The target was a beta/gamma crystallin from Micromonospora, possibly a single domain of the protein: MAKNVQDRRGGWRRAKIVGLLAAAATVGTLASATPAFASTGTTTVCSKGNYGSQLVFVNRGGFATFVMPPGKCTSVHFGKYRSERVDVYGYNGAKVFLGYAYINDWKRSTFNTYGSIPGSPYFKLSVS

The starting binder was a 122-residue nanobody: QVQLQESGGGLVQAGGSLRLSCAVSGSILRIQRTDWYRQAPGKQRELVASLTSGGSTDYADSVKGRFTITRDNAKNTVYLQMNSLKPEDTAVYYCHAPIQLAGSEIIVRNYWGQGTQVTVSS

Predicted structure:
Amino acid sequence: MAKNVQDRRGGWRRAKIVGLLAAAATVGTLASATPAFASTGTTTVCSKGNYGSQLVFVNRGGFATFVMPPGKCTSVHFGKYRSERVDVYGYNGAKVFLGYAYINDWKRSTFNTYGSIPGSPYFKLSVS
Amino acid sequence: QVQLQESGGGLVQAGGSLRLSCAVSGSILRIQRTDWYRQAPGKQRELVASLTSGGSTDYADSVKGRFTITRDNAKNTVYLQMNSLKPEDTAVYYCHAPIQLAGSEIIVRNYWGQGTQVTVSS
């Protein structure tokens, strides 16, 4: 719900994206084929430990994803920086800073979080 | 998984020298950064020296010119050479590895050694 208040131009706008996607969707053949996600500008976080996970995009005024509960993922679609700092947080009663990494917005970046809170939480960054 | 084992601590008089070792074992992961931290009684743990896999170093102001961090890749060991030691350098020294690579995947996971005591007498 916090994402509903984001800048319609700086963040994703479903109405505008739906307009473009509607044109792509009217191609018709997409229902029978999985689109190849060369996910330029896609950054994903998946929670694979016992805690919720959140990415914070420092260069975007601290834009934060929803906290993804264990077993869930979310994605954002940005395309501006070739090097952008992303901070990673875990939540299980307490907020824990897991660390940060730099991503290239024009690549597909996936943050998978692991381990436990309390305990030894950590994350892995894969780029494709 | 990565295991870090410190050694080389002990008692030394002010003005003396010690070399700490951090042996890295137990993993095929490539360590991208190794740090030395220290913690004196009643104080917060503080960064002393850092070394990246590319050879870049950084030092706390209080140890610049006296301490040198190096790596011997053949022995998979990182060293902290400590010269001109002062009583203020008395602390438990910890080896730390916060970033690893597995193939092209970046792993941000904190590994710590058990610590080694350095005591500098006046």

The site spanned two target strand segments, K95 to A101 and Y122 to L125, and the adjoining loops. At the start, the binder's CDR3 ran along the second segment. Its I106 and V108 made backbone hydrogen bonds with target L125 and F123, like neighboring strands in a sheet. Residues are numbered sequentially along each chain.

All structures and binding effects here were computed, and none has been tested experimentally.

## Trial 1: Four neighbors in CDR3

The predicted binding outlook for S104T+E105R+I106V+I107L was strongly negative. Binder S104 had grazed target L125, E105 and I107 had packed against K124, and I106 had paired with L125. The variant had no reliable pose. Arginine beside the target's lysine may have been repelled, but no mutation was tested alone.

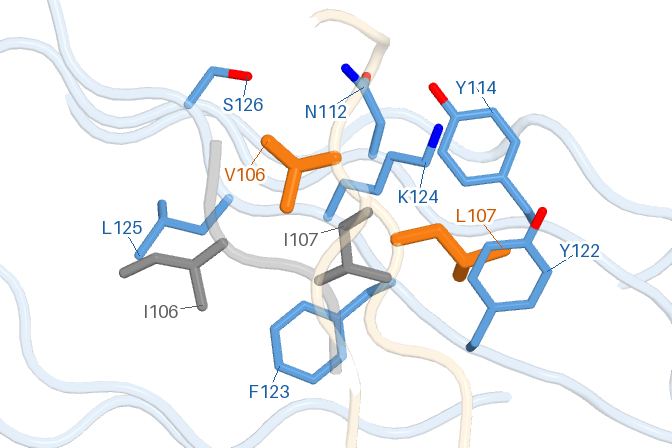
I107L and I106V overlaid on the earlier pose near Y122 to S126, with old side chains gray, new ones orange and target residues blue. These views use one predicted model apiece and draw its polar contacts as dashes; a bond that most other predictions lack is treated as absent in the text.

## Trial 2: Positions 105 and 106

E105L+I106V left the modeled hold on the target far looser than the starting design's, with no dependable pose. Leucine could not repeat E105's hydrogen bond to target S126, and valine offered L125 one carbon less to pack against. Either could have mattered.

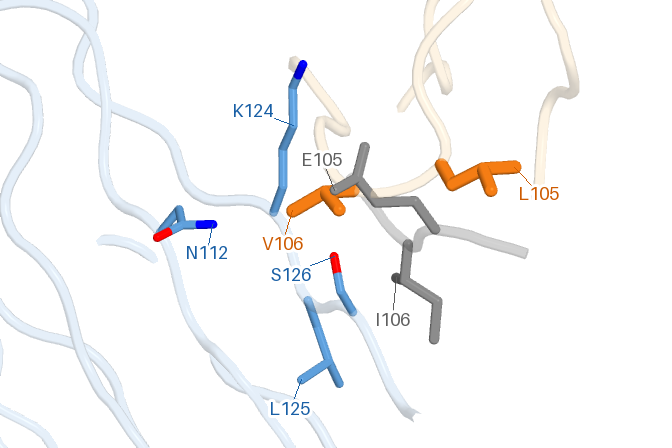
I106V and E105L overlaid on the earlier pose near target K124, L125 and S126.

## Trial 3: Two phenylalanines

After I106F+R109F, the binder was predicted to bind much more loosely. I106 had rested on target L125 and R109 on Y122, but the variant found no convincing placement. Rigid rings may have fitted poorly along this closely paired strand.

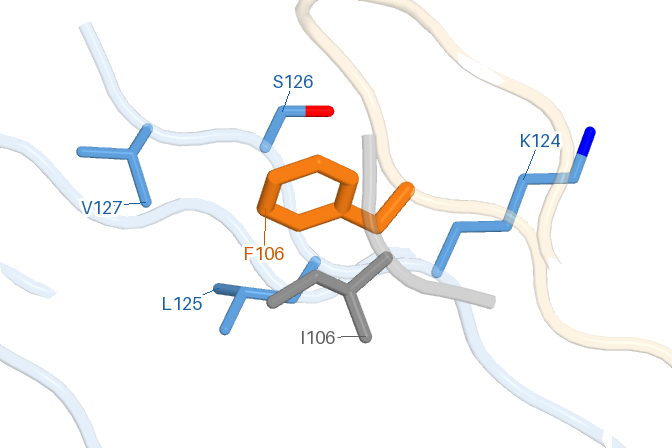
I106F overlaid on the earlier pose near target K124 to V127.

## Trial 4: Methionine at 105

For E105M, the predicted outlook was positive, and it became the current lead. Methionine kept the packing on target K124 but gave up the hydrogen bond to S126. The pose shifted, and CDR1 gained contacts: Q32 packed on target Y100 and hydrogen-bonded to its backbone, while R33 packed on F97. That wider footprint may have mattered more than methionine's own contact.

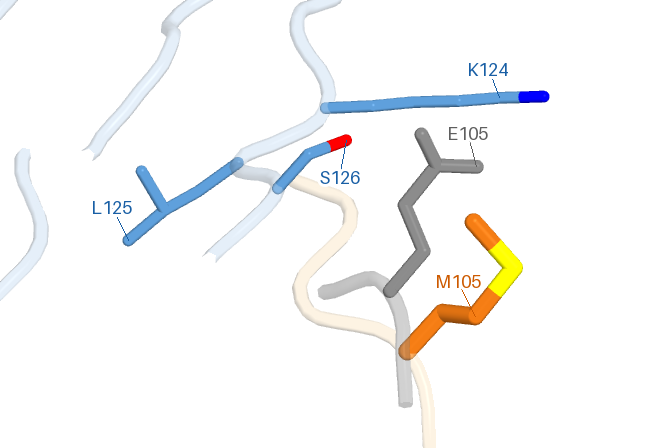
E105M beside target K124, L125 and S126.

## Trial 5: The base of CDR3

H96D loosened the predicted hold sharply compared with the current lead, leaving no credible pose. Binder H96 had only brushed target V96 and F97. A short, negatively charged side chain probably suited those hydrophobic neighbors poorly, since burying a charge costs it its surrounding water.

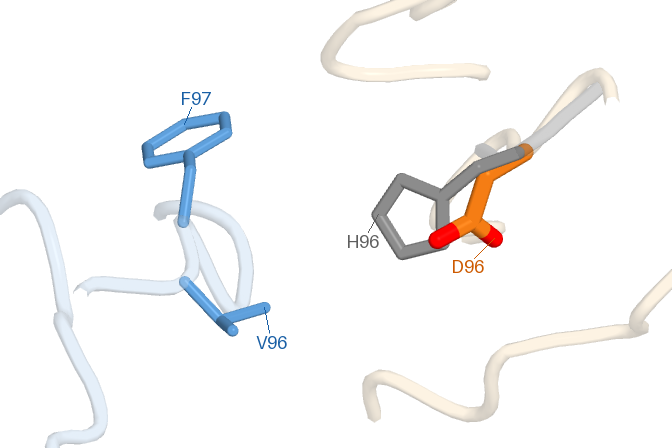
H96D overlaid on the earlier pose near target V96 and F97.

## Trial 6: Across CDR1 and CDR3

With R33L+I106L+V108M+N110E, the binder was expected to bind far more weakly. It adopted a different pose. Binder residue 33 moved from target F97 to G79 and K80, 108 from F123 to F63, and 110 from L98 and P121 to V76 and H77. L106 had no lasting contact. The original strand pairing was gone, though no single mutation could be blamed.

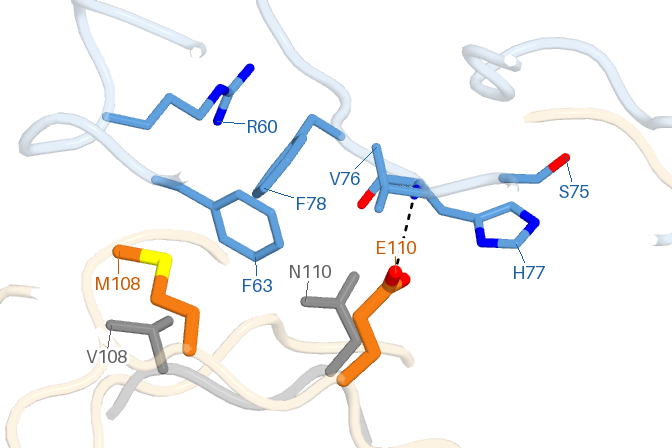
N110E and V108M near target F63, V76 and H77, with the old binder overlaid on the new pose.

## Trial 7: Positions 30, 32, 107 and 109

The computed outlook for R30L+Q32W+I107S+R109I was very poor, and no pose was trustworthy. R30 had lacked a stable contact, but Q32 had engaged target Y100, I107 K124 and R109 Y122. Changing three contacts together may have disturbed both strand segments.

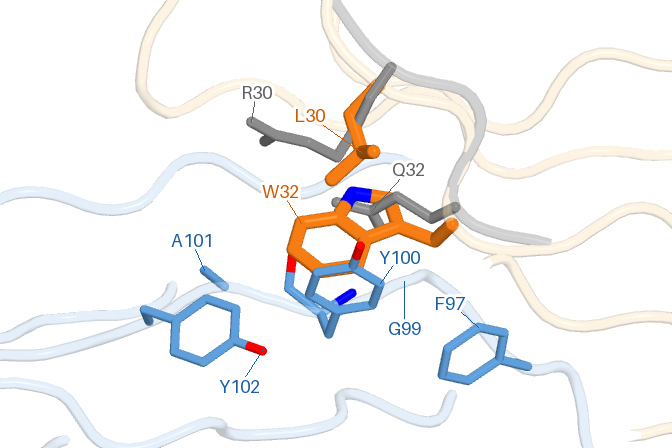
Q32W and R30L overlaid on the earlier pose near target F97 and G99 to Y102.

## Trial 8: Tyrosine at 33

R33Y made the modeled grip much weaker than the current lead's, with no reliable pose. R33 had packed on target F97. Arginine can lay its long, flexible chain and flat, charged tip against an aromatic ring, a fit that tyrosine perhaps could not copy.

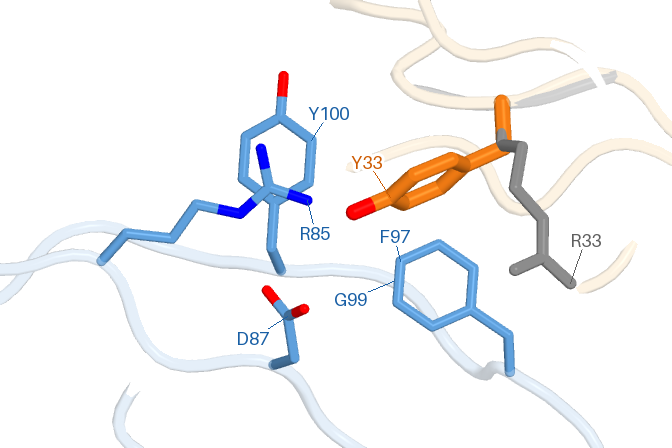
R33Y overlaid on the earlier pose near target R85, D87, F97 and Y100.

## Trial 9: Positions 106 and 110

After I106L+N110A, the binder was predicted to bind more tightly, and both mutations joined E105M in the current lead. L106 kept the backbone bond and packing with target L125 and also reached A101. A110 lost asparagine's contacts with L98, kept those with P121 and added a hydrogen bond from its backbone to S120.

Binder H96 now packed on target V96 and F97 and bonded to F97's backbone. The smaller alanine may have let the loop settle closer, though the two mutations were not separated.

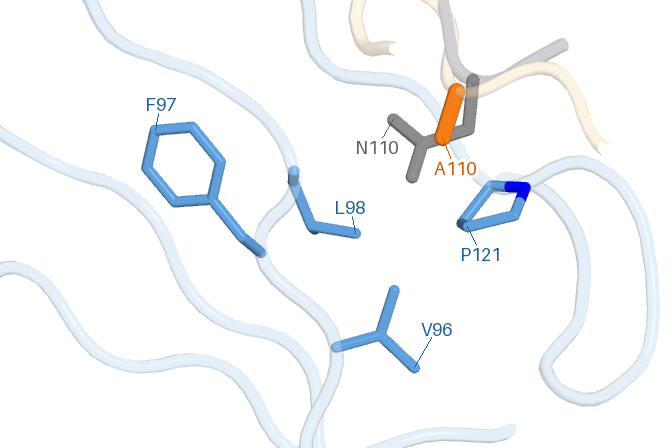
N110A beside target V96, F97, L98 and P121.

## Trial 10: Four hydrophobic side chains

Q32M+R33V+R109I+A110M had a strongly negative predicted outlook and no dependable pose. It removed the polar groups of Q32 at target Y100, R33 at F97 and R109, which had been hydrogen-bonding to S120 as well as packing on Y122. Methionine may also have crowded P121, where alanine had fitted.

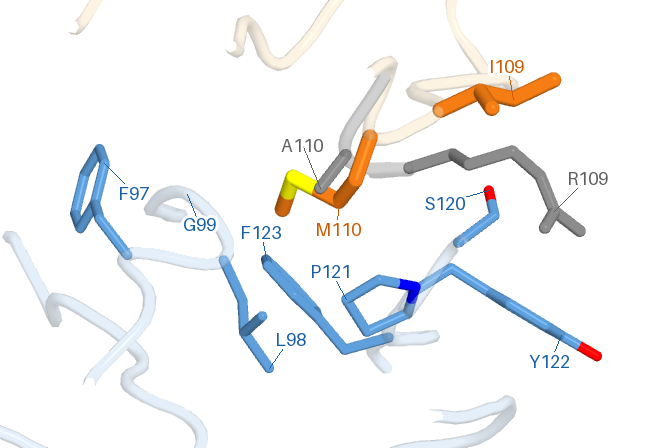
A110M and R109I overlaid on the earlier pose near target L98 and S120 to F123.

## Trial 11: Glutamate at 105

M105E left the predicted hold about as it was, so the current lead kept methionine. Glutamate only skimmed target K124, where methionine had packed. That packing apparently contributed little in this version of the binder.

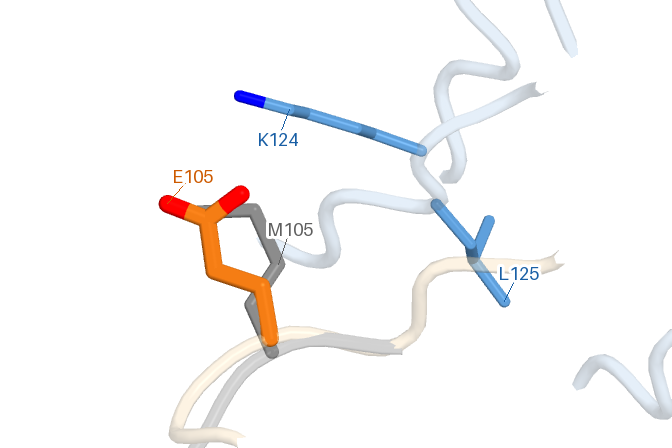
M105E beside target K124 and L125.

## Trial 12: Positions 30 and 98

Following R30H+P98A, the binder was expected to bind much more loosely. Residue 30 grazed target Y100 both before and after. P98 had packed across target F97, L98 and G99, whereas alanine reached only F97, and framework Y37 lost its packing on V96. This suggested that proline's ring filled space and steadied the loop, although P98A was not tested alone.

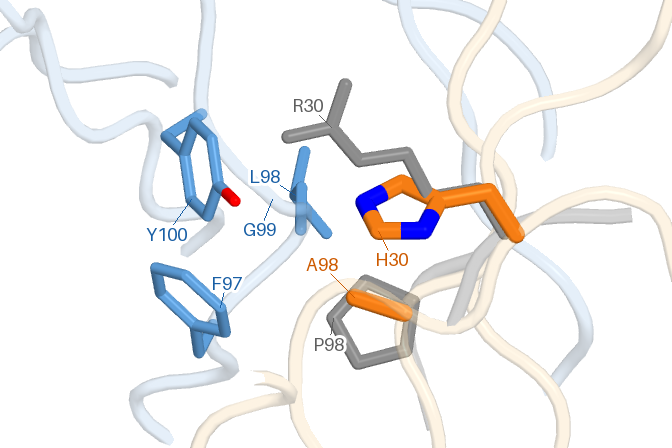
P98A and R30H beside target F97 to Y100.

## Trial 13: Along CDR3

The modeled outlook for I99V+M105E+L106I+R109K was positive, and all four mutations entered the current lead. Binder residue 99 had no persistent contact either way, and E105 only brushed target K124. I106 stayed paired with L125 but lost A101. K109 kept the packing on Y122, while the hydrogen bonds to S120 from both 109 and 110 disappeared. These mostly reduced contacts did not explain the gain.

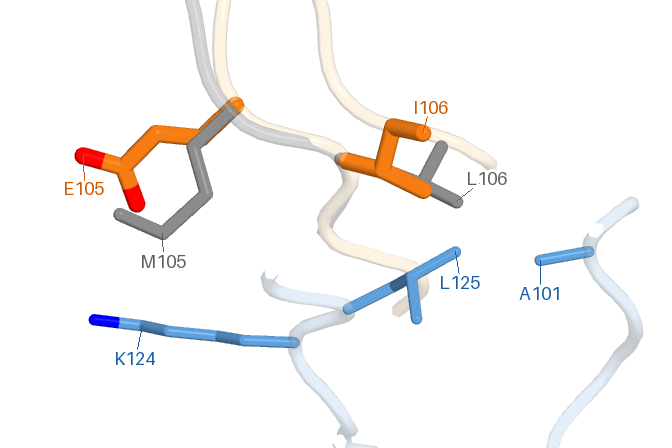
L106I and M105E beside target A101, K124 and L125.

## Trial 14: Positions 33 and 109

R33I+K109R left the computed hold far looser than the current lead's. I33 still packed on target F97, and R109 regained its bonds to S120. But the pose shifted, costing framework Y37 its contacts with V96 and F97, and Q44 its packing on G93. Earlier leads had carried R109, making R33I the likelier cause.

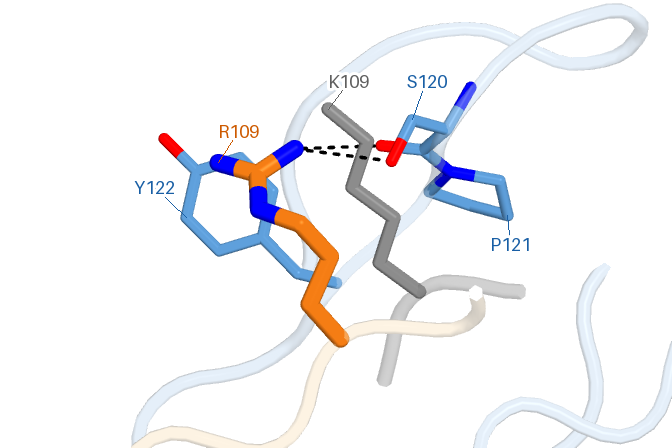
K109R beside target S120, P121 and Y122, with the old binder overlaid on the new pose.

## Trial 15: Two tryptophans

After Q32W+I107W, predicted binding was much weaker and no convincing pose remained. Q32 had bonded to and packed on target Y100, and I107 had rested on K124. Tryptophan may have been too bulky at either position.

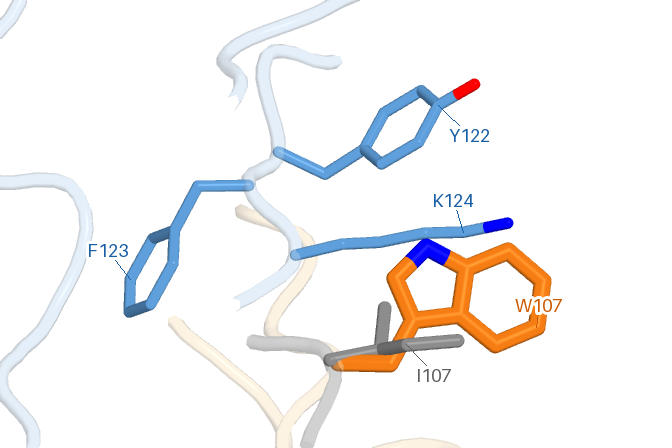
I107W overlaid on the earlier pose near target Y122, F123 and K124.

## What the target wants

The best design came from trial 13. It had a confidently modeled interface and far better predicted binding than the start, from which it differed only by I99V+R109K+N110A.

Its sequence was: QVQLQESGGGLVQAGGSLRLSCAVSGSILRIQRTDWYRQAPGKQRELVASLTSGGSTDYADSVKGRFTITRDNAKNTVYLQMNSLKPEDTAVYYCHAPVQLAGSEIIVKAYWGQGTQVTVSS

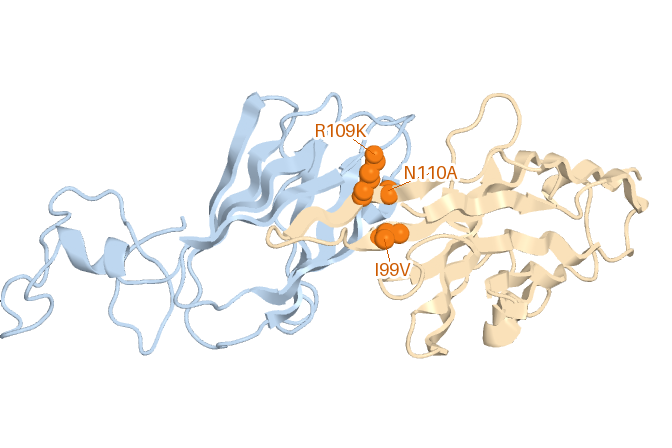
The final complex, with the target pale blue, the binder pale orange and side chains that differ from the start as orange spheres.

The predictions favored a CDR3 that pairs with the target like an extra strand, with binder 106, 108 and 110 making backbone bonds to L125, F123 and P121. The preferred side chains were isoleucine or leucine at 106, isoleucine at 107, valine at 108, lysine or arginine over Y122 at 109, and a small alanine at 110. Position 105 accepted glutamate or methionine.

On the other segment, the predictions favored polar Q32 at target Y100, long, charged R33 and the H96 ring at F97, and compact P98 across F97 to G99. Framework Y37 and W112 covered target V96, while Q44 met G93 and A94.

The clearest things to avoid, each tested alone, were aspartate at 96 and tyrosine at 33. Evidence from combined mutations also argued against aliphatic replacements for R33, new aromatic rings at 32, 106, 107 or 109, and long side chains at 110.